Side-chain replacements in a nanobody designed against AriR

The target is the two-component-system connector protein AriR, from Gammaproteobacteria: MHQQPDIYARLQDTALSDYFRNAGDKLVDESAVMSLAINSILQSEGHLNNKAIILWLIQALETTDDVVTADVIRKTLEIVVGYTMDDI

The starting binder is a nanobody: QLQLVESGGGLVQAGGSMRLSCAASGTIIYYLVGWHRQAPGKQRELVAKIFLEATEYDDSVKGRFTISRDNTKNTVYLQMNSLKVEDTAVYYCAAEDISSSEKTYWGQGTQVTVSS

Predicted structure:
């Protein structure tokens, strides 16, 4: 677990991390979902990459019943997948 | 075991349009689905892929081909416009479960022939 509030520091995909760092008010809810995903992954695995985030988001989407929350998770997933398509 | 069946191929004149379908035997919502093609004497090549709403295209088909999906029918489509003789090939649908990445499922292919 890193000691600084920069949750993106260990994400090697610098384009993805910069996208969220620089989003400002546009992605408040999606950034919150990203923080949850990243923190959960770091606590359980210690290896953070785009695929791990994608898998976490898919599991979260499958287990949420709330339509508004699901929409935020889905939008977050679409962003991460967009930065990942070359690798998958 | 996921099964994929392609349809919609045939003969078309250059400049024409055609829509291919890939029907899956089960849900493919979280599968990476792609269309590949193989012309005689050539290696199979990726044409387009889709995961959720994200799409990518080979440069040779950008602006002419559109990949899309209908999750209620477990079907992925390839709309091919402005067809060229160079697009002649057997077109294959492929699906990979992102969570496992152990196996890619392939259809049997559908022939597309573009005449000049």
């Amino acid at each position: 677990m890193h000691q600084q509030p920069d949750i993106y520091a260990r994400l090697q995909d610098t384009a993805l991390s910069d996208y969220f760092r620089n989003a400002g008010d546009k992605l408040v809810d999606e950034s919150a979902v990203m923080s949850l995903a990243i923190n959960s992954i770091l606590q359980s695995e210690g290896h953070l990459n785009n695929k791990a985030i994608i898998l976490w988001l898919i599991q979260a989407l499958e287990t949420t019943d709330d339509v508004v929350t699901a929409d935020v998770i889905r939008k977050t997933l679409e962003i991460v997948v967009g930065y990942t398509m070359d690798d998958i | 075991q996921l099964q994929l069946v392609e349809s919609g191929g045939g003969l078309v004149q250059a400049g024409g349009s055609m829509r291919l379908s890939c029907a899956a035997s089960g849900t493919i919502i979280y599968y990476l689905v792609g269309w590949h093609r193989q012309a005689p004497g050539k290696q199979r090549e990726l044409v387009a892929k889709i995961f959720l709403e994200a799409t990518e295209y080979d440069d040779s088909v950008k602006g002419r081909f559109t990949i899309s999906r209908d999750n209620t029918k477990n079907t992925v489509y390839l709309q091919m416009n402005s067809l060229k003789v160079e697009d002649t090939a057997v077109y294959y649908c492929a699906a990979e479960d992102i969570s496992s990445s152990e196996k890619t499922y392939w259809g049997q292919g559908t022939q597309v022939t573009v005449s000049s």

Numbering runs sequentially along each chain and follows no antibody scheme. The site on AriR is a mostly helical, hydrophobic surface formed by I54, L55, I58, L61, L77 and V81, which continues onto the loop residues M85 and I88. The charged residues K51, E62, R74, E78 and D86 lie around it.

At the start, the binder's CDR1 sets Y30 against the helical surface and L32 against the loop. CDR2 contributes K49, F51 through A54, and E56, while CDR3 contributes I98 and S101. All structures and outcomes here come from prediction, and none has been measured in an experiment. Each trial is made on, and compared with, the best design so far, called the reference.

Trial 1, E53T+A54S+E56S, scores below the starting design. Binder E53 and E56 sit near like charges, target E78 and D86, so neutralizing them looks reasonable. But E53 also packs against E78, and A54 and E56 against target M85. Small hydroxyl side chains may give up that packing, although the variant cannot be placed reliably enough to tell.

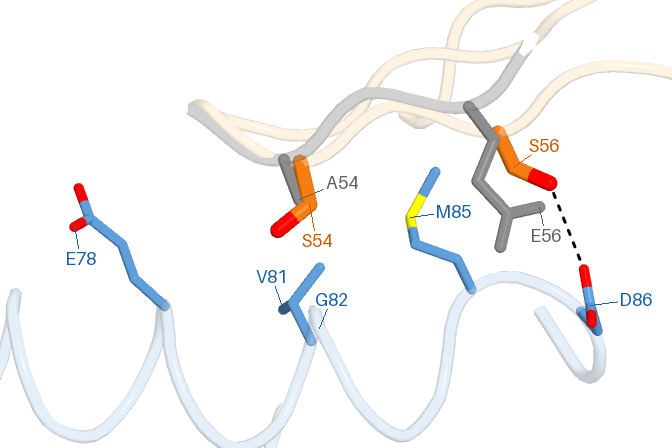
A54S and E56S near target E78, V81, M85 and D86, with old side chains in gray, new ones in orange and target residues in blue. Throughout, dashed lines are the polar contacts of just the one model drawn; the discussion ignores those that don't recur across predictions.

Trial 2 is L52W, and predicted binding is essentially unchanged. The leucine touches target L77, and the indole keeps that contact while reaching I58 and L61. Binder Y30 meanwhile trades packing against target E62 for a hydrogen bond. There seems to be room for a large ring but little reward, and L52 stays.

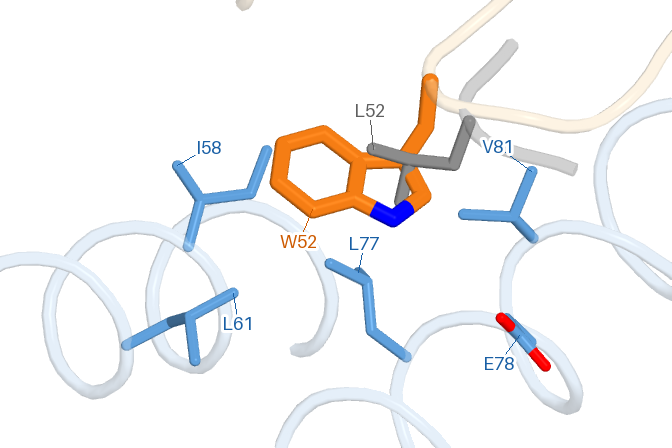
L52W beside target I58, L61 and L77.

In trial 3, Y30A+A54G+E56D ranks lower than the reference and has no dependable docking geometry. Alanine removes the ring that lies across target I58, L61 and E62, and the other replacements shorten side chains resting on target M85. Lost packing is a plausible cause, but it cannot be assigned to one position.

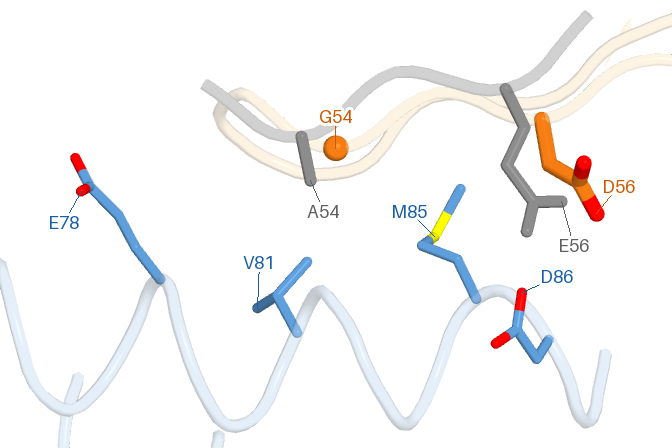
A54G and E56D with target V81, M85 and D86.

With S99L, trial 4 scores far above the reference. The CDR3 serine only grazes target L55, whereas leucine packs against K51 and I54. Binder E102 also gains a salt bridge to target K51, and Y30 a hydrogen bond to target E62. The leucine probably covers nonpolar surface that serine leaves open, including the aliphatic part of the lysine. This variant becomes the reference.

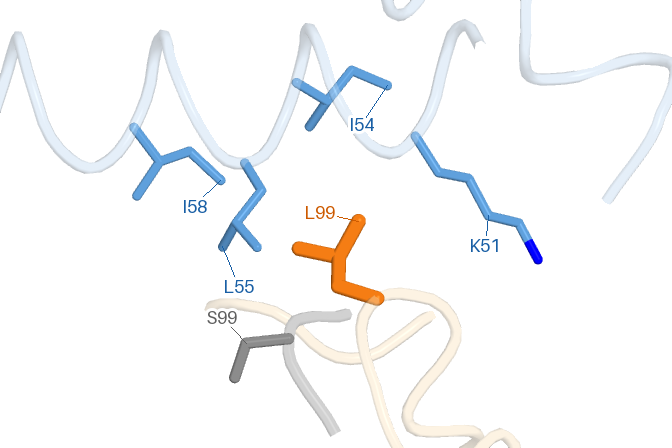
S99L among target K51, I54, L55 and I58.

Trial 5, K49F, is computed to be unfavorable. The lysine hydrogen-bonds to the backbone of target M85 and I88 and packs against M85, but phenylalanine retains only the packing. The binder shifts, its F51 leaving target I54 and M85 for L77 and E78. With so much rearranged, the contacts do not single out a cause.

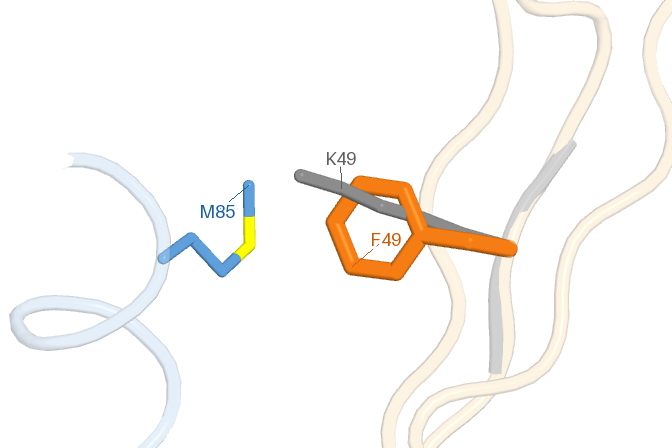
K49F next to target M85, with the old binder superposed on the new pose.

Trial 6 combines F51V+L52Y+I98V, and predicted binding is greatly reduced. In the reference, binder F51 spans target I54, V81, M85 and I88, while L52 meets target L77 and I98 meets I88. The variant has no trustworthy pose. Valine presumably cannot fill the space of the ring, though the other replacements may contribute.

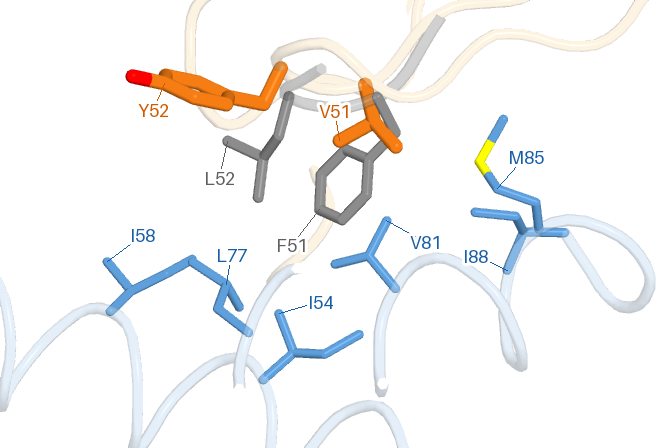
F51V and L52Y, laid onto the earlier pose, with target I54, L77, V81 and M85.

K49W, in trial 7, ranks level with the reference, so the lysine is kept. Tryptophan gives up the hydrogen bonds to the target backbone and rests on target G82, and the binder moves much as it does with phenylalanine. Those bonds therefore appear dispensable. The G82 contact may be what separates the two aromatic variants.

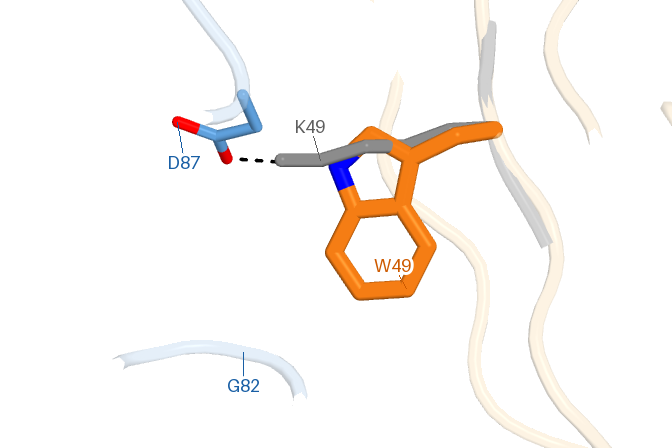
K49W near target G82 and D87, with the old binder superposed on the new pose.

For trial 8, F51L+L52F+I98V scores far below the reference, and its placement is uncertain. All three side chains remain hydrophobic, so that property alone seems insufficient against target L77, V81 and I88. Like trial 6, this variant loses the ring at binder position 51 and trims I98, leaving those effects entangled.

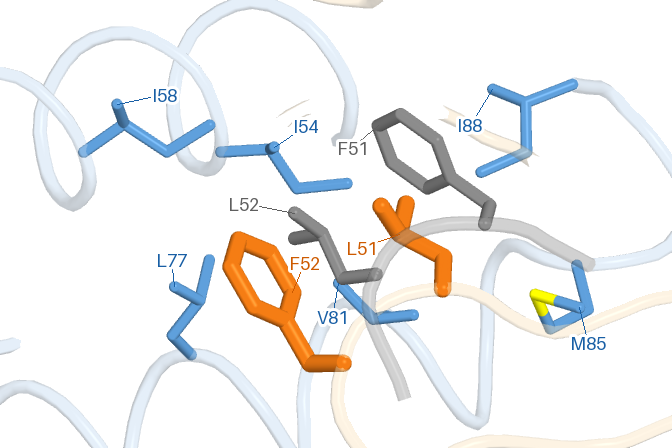
F51L and L52F facing target I54, L77, V81 and M85.

Trial 9 makes Y30R and ranks much lower. The tyrosine lies on target I58 and hydrogen-bonds to E62. Arginine could in principle pair with that glutamate, yet no reliable complex emerges. This suggests that a flexible, charged chain is a poor substitute for a flat ring on this part of the helix.

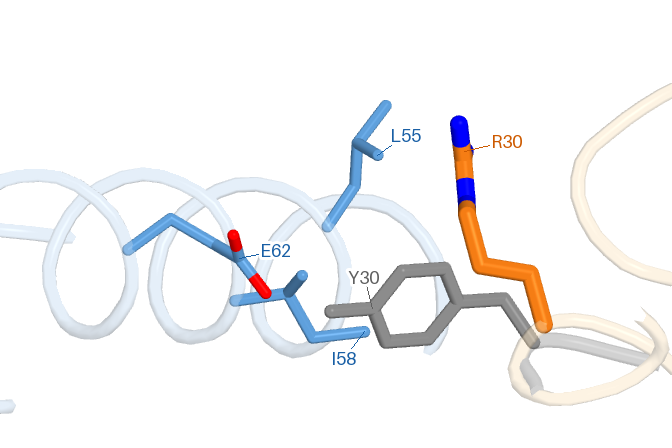
Y30R, laid onto the earlier pose, with target L55, I58 and E62.

In trial 10, E56N leaves predicted binding about where it was and is not retained. The amide removes a like charge near target D86, but it loses the packing on M85 and finds no lasting partner. The binder shifts, and its K49 lets go of the target backbone. Relief of repulsion and loss of contact may roughly cancel.

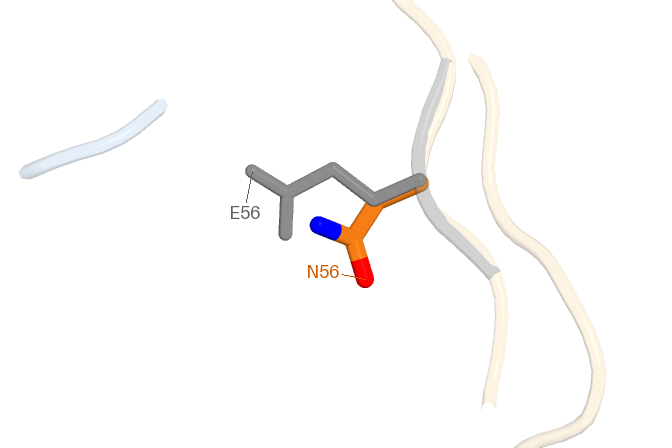
E56N, with the old binder superposed on the new pose and no target residue near enough to draw.

Trial 11, Y30W+F51L+E102Y, is computed to be strongly unfavorable. It removes the hydroxyl that bonds to target E62, the ring lying between target I54 and V81, and the carboxylate paired with target K51. Any of these could matter, and without a credible pose their shares remain unknown.

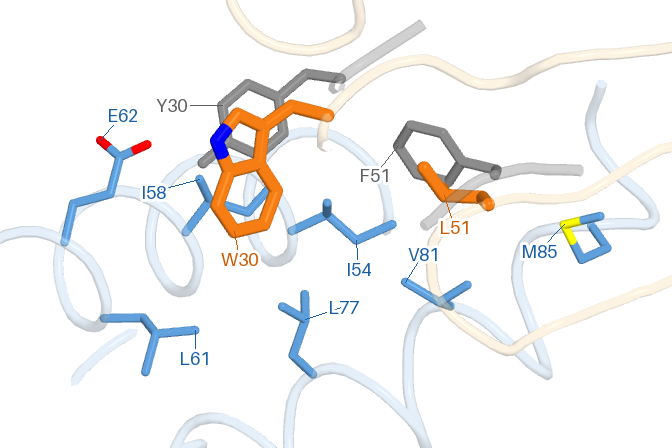
Y30W and F51L with target I54, I58, E62 and V81.

E56D+L99S, trial 12, scores below the reference. Aspartate stays near the like charge of target D86 but no longer packs on M85. Serine withdraws from target K51 and I54, and the E102 salt bridge and Y30 hydrogen bond that the binder gained with leucine disappear. Since this reverses trial 4, losing L99 is the likelier cause.

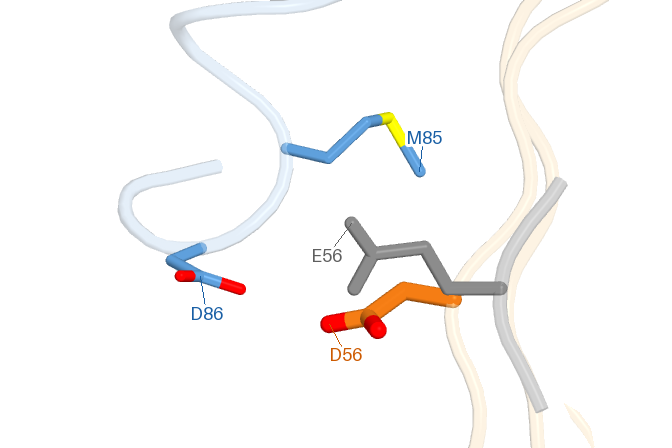
E56D beside target M85 and D86.

Trial 13 introduces I98D, and predicted binding is sharply reduced. Isoleucine packs against target I88 and bonds through its backbone to K51, whereas aspartate merely brushes L55 and I58. Binder Y30 and E102 also lose their polar links to target E62 and K51. A carboxylate is probably costly to desolvate among these aliphatic side chains.

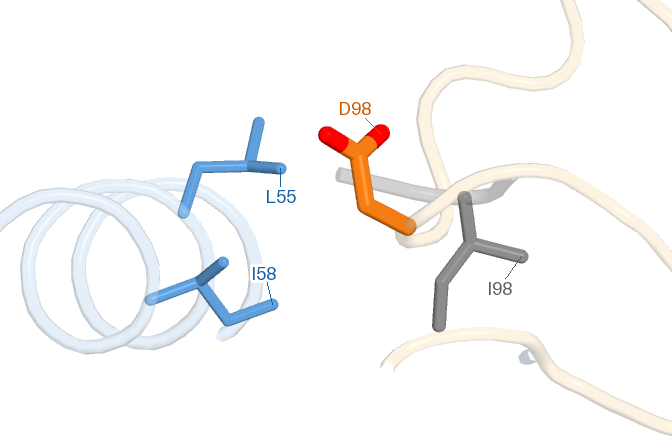
I98D near target L55 and I58, with the old binder superposed on the new pose.

In trial 14, F51Y+E102Q ranks higher, and both replacements are carried forward. Tyrosine keeps the packing on target V81, M85 and I88, though not I54. Glutamine gives up the salt bridge and hardly reaches target K51, while binder L99 extends onto target L55. The salt bridge is apparently not essential, but the contacts do not clearly explain the gain, and neither replacement can take the credit alone.

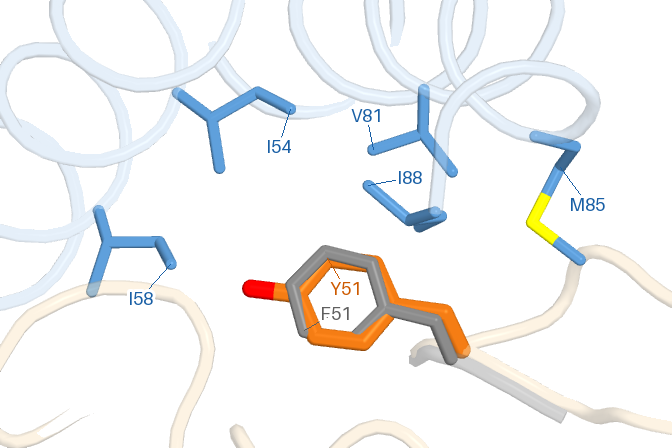
F51Y among target I54, V81, M85 and I88.

Trial 15, E96V, is computed to be favorable and gives the new reference. The glutamate has no stable target contact, whereas valine packs against target I88. The binder resettles so that its framework H36 touches I88 and hydrogen-bonds to that residue's backbone, as binder K49 releases the loop. Exchanging a charge for a small hydrophobe plausibly lets the end of the target chain sit against the framework.

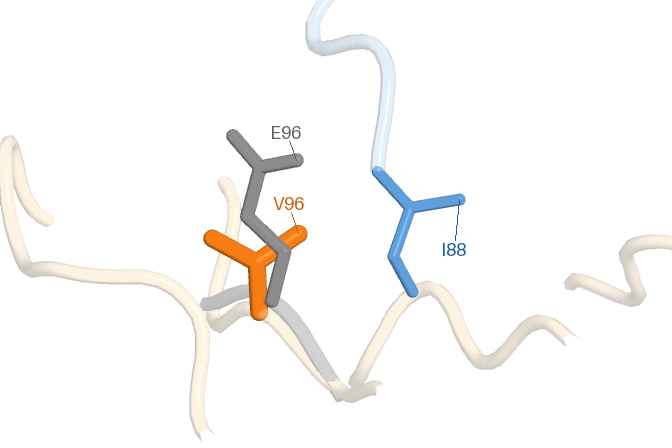
E96V beside target I88, with the old binder superposed on the new pose.

With Y51F in trial 16, the design scores about the same as the reference, and tyrosine stays. Either ring lies on target L77, E78 and V81, with some reshuffling of CDR3 contacts. In this pose, at least, the hydroxyl seems to add little.

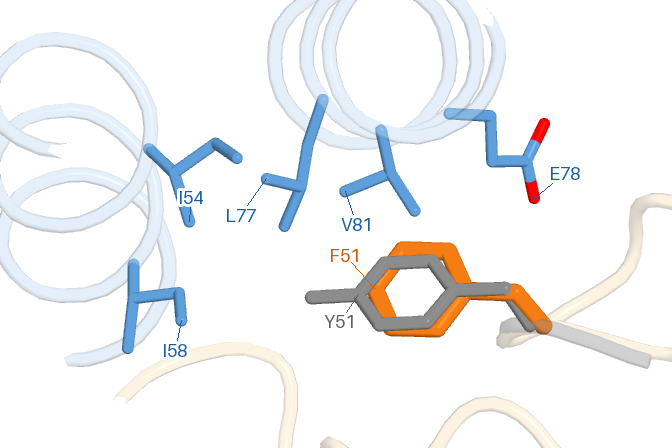
Y51F against target L77, E78 and V81.

Trial 17, Y51T, ranks far lower. Threonine still touches target V81 but falls short of L77 and E78. Binder E53 also loses a salt bridge to target R74, and L99 its contact with target I54. Taken with the phenylalanine result, this points to the ring as the important feature, perhaps because it also braces the surrounding interface.

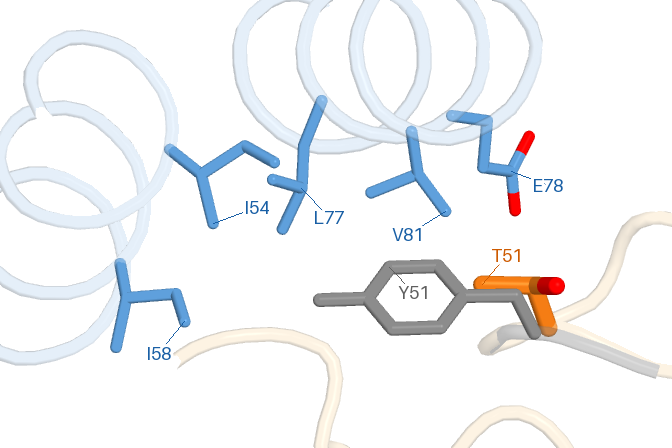
Y51T with target I54, L77, E78 and V81.

Trial 18 is Y30V, which scores far below the reference. Here the tyrosine covers target I58, E62 and L77 and hydrogen-bonds to E62, while the valine variant has no well-defined binding mode. Valine is presumably too short to span that surface, and it offers the glutamate no donor.

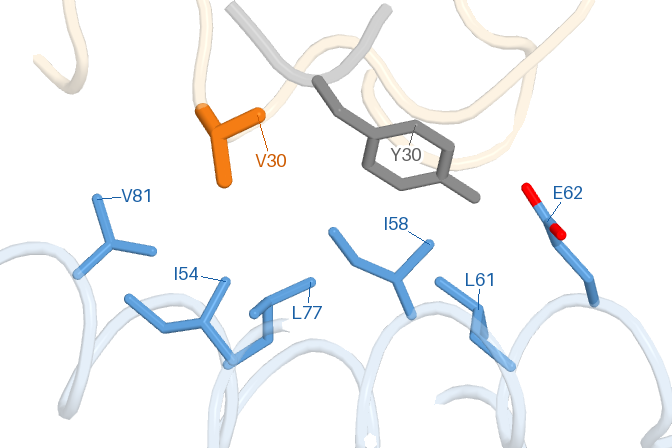
Y30V facing target I58, L61, E62 and L77.

In trial 19, I98P+S100D+Q102E improves predicted binding, and all three replacements are kept. I98 in the reference touches target V81 and makes a backbone hydrogen bond to K51. Proline forgoes that bond and packs on V81 and M85, and binder S101 also reaches M85. Neither D100 nor E102 holds a steady contact. Proline may stiffen CDR3 in a useful shape, and the acids may complement target K51 at a distance, but the trial does not separate these ideas.

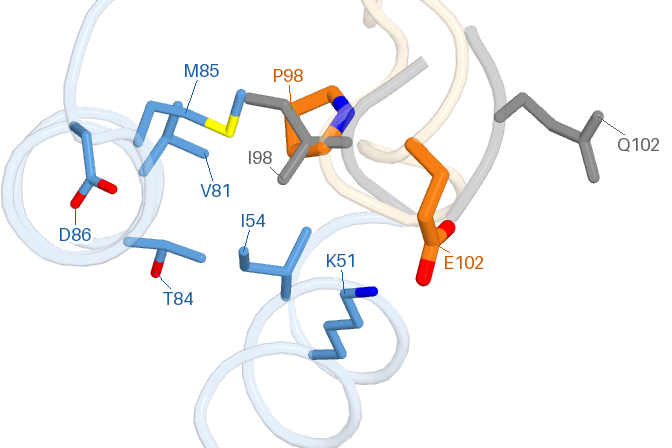
I98P and Q102E with target K51, V81 and M85.

The best design carries F51Y+E96V+I98P+S99L+S100D, with position 102 back at its original glutamate. It ranks far above the start, and its interface is predicted with confidence.

Its sequence is: QLQLVESGGGLVQAGGSMRLSCAASGTIIYYLVGWHRQAPGKQRELVAKIYLEATEYDDSVKGRFTISRDNTKNTVYLQMNSLKVEDTAVYYCAAVDPLDSEKTYWGQGTQVTVSS

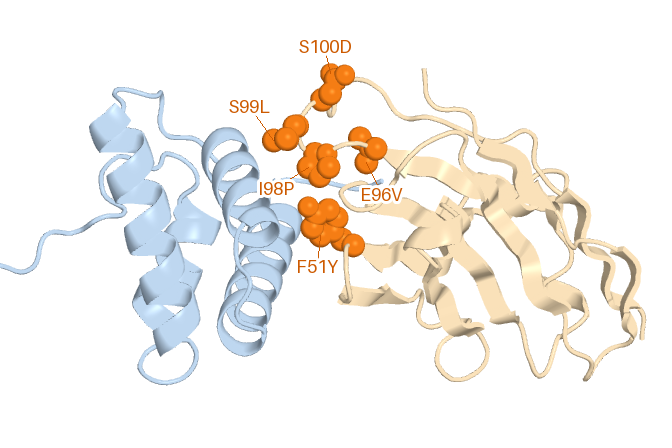
The whole final complex, with the target in pale blue, the binder in pale orange and side chains that differ from the start as orange spheres.

Against AriR, the predictions favor a binder with two aromatic anchors on the helices. One is tyrosine at position 30, covering target I58 and L77 and bonding to E62. The other is tyrosine or phenylalanine at position 51, over target L77, E78 and V81. They also favor a nonpolar CDR3 face: leucine at 99 against target K51, I54 and L55, valine at 96 against M85 and I88, and isoleucine or proline at 98 near V81, the proline being supported only in combination.

Around this core, the modelled binder holds target I88 with L32, H36 and L46, rests L52 on target L77, and pairs E53 with target R74. The polar contacts of binder K49 and E102 look negotiable, although phenylalanine at 49 is disfavored, and extra bulk at 52 brings no clear gain. The changes to avoid, on these predictions, are removing the ring at 30 or 51, placing an acid at 98, and leaving a small polar side chain at 99.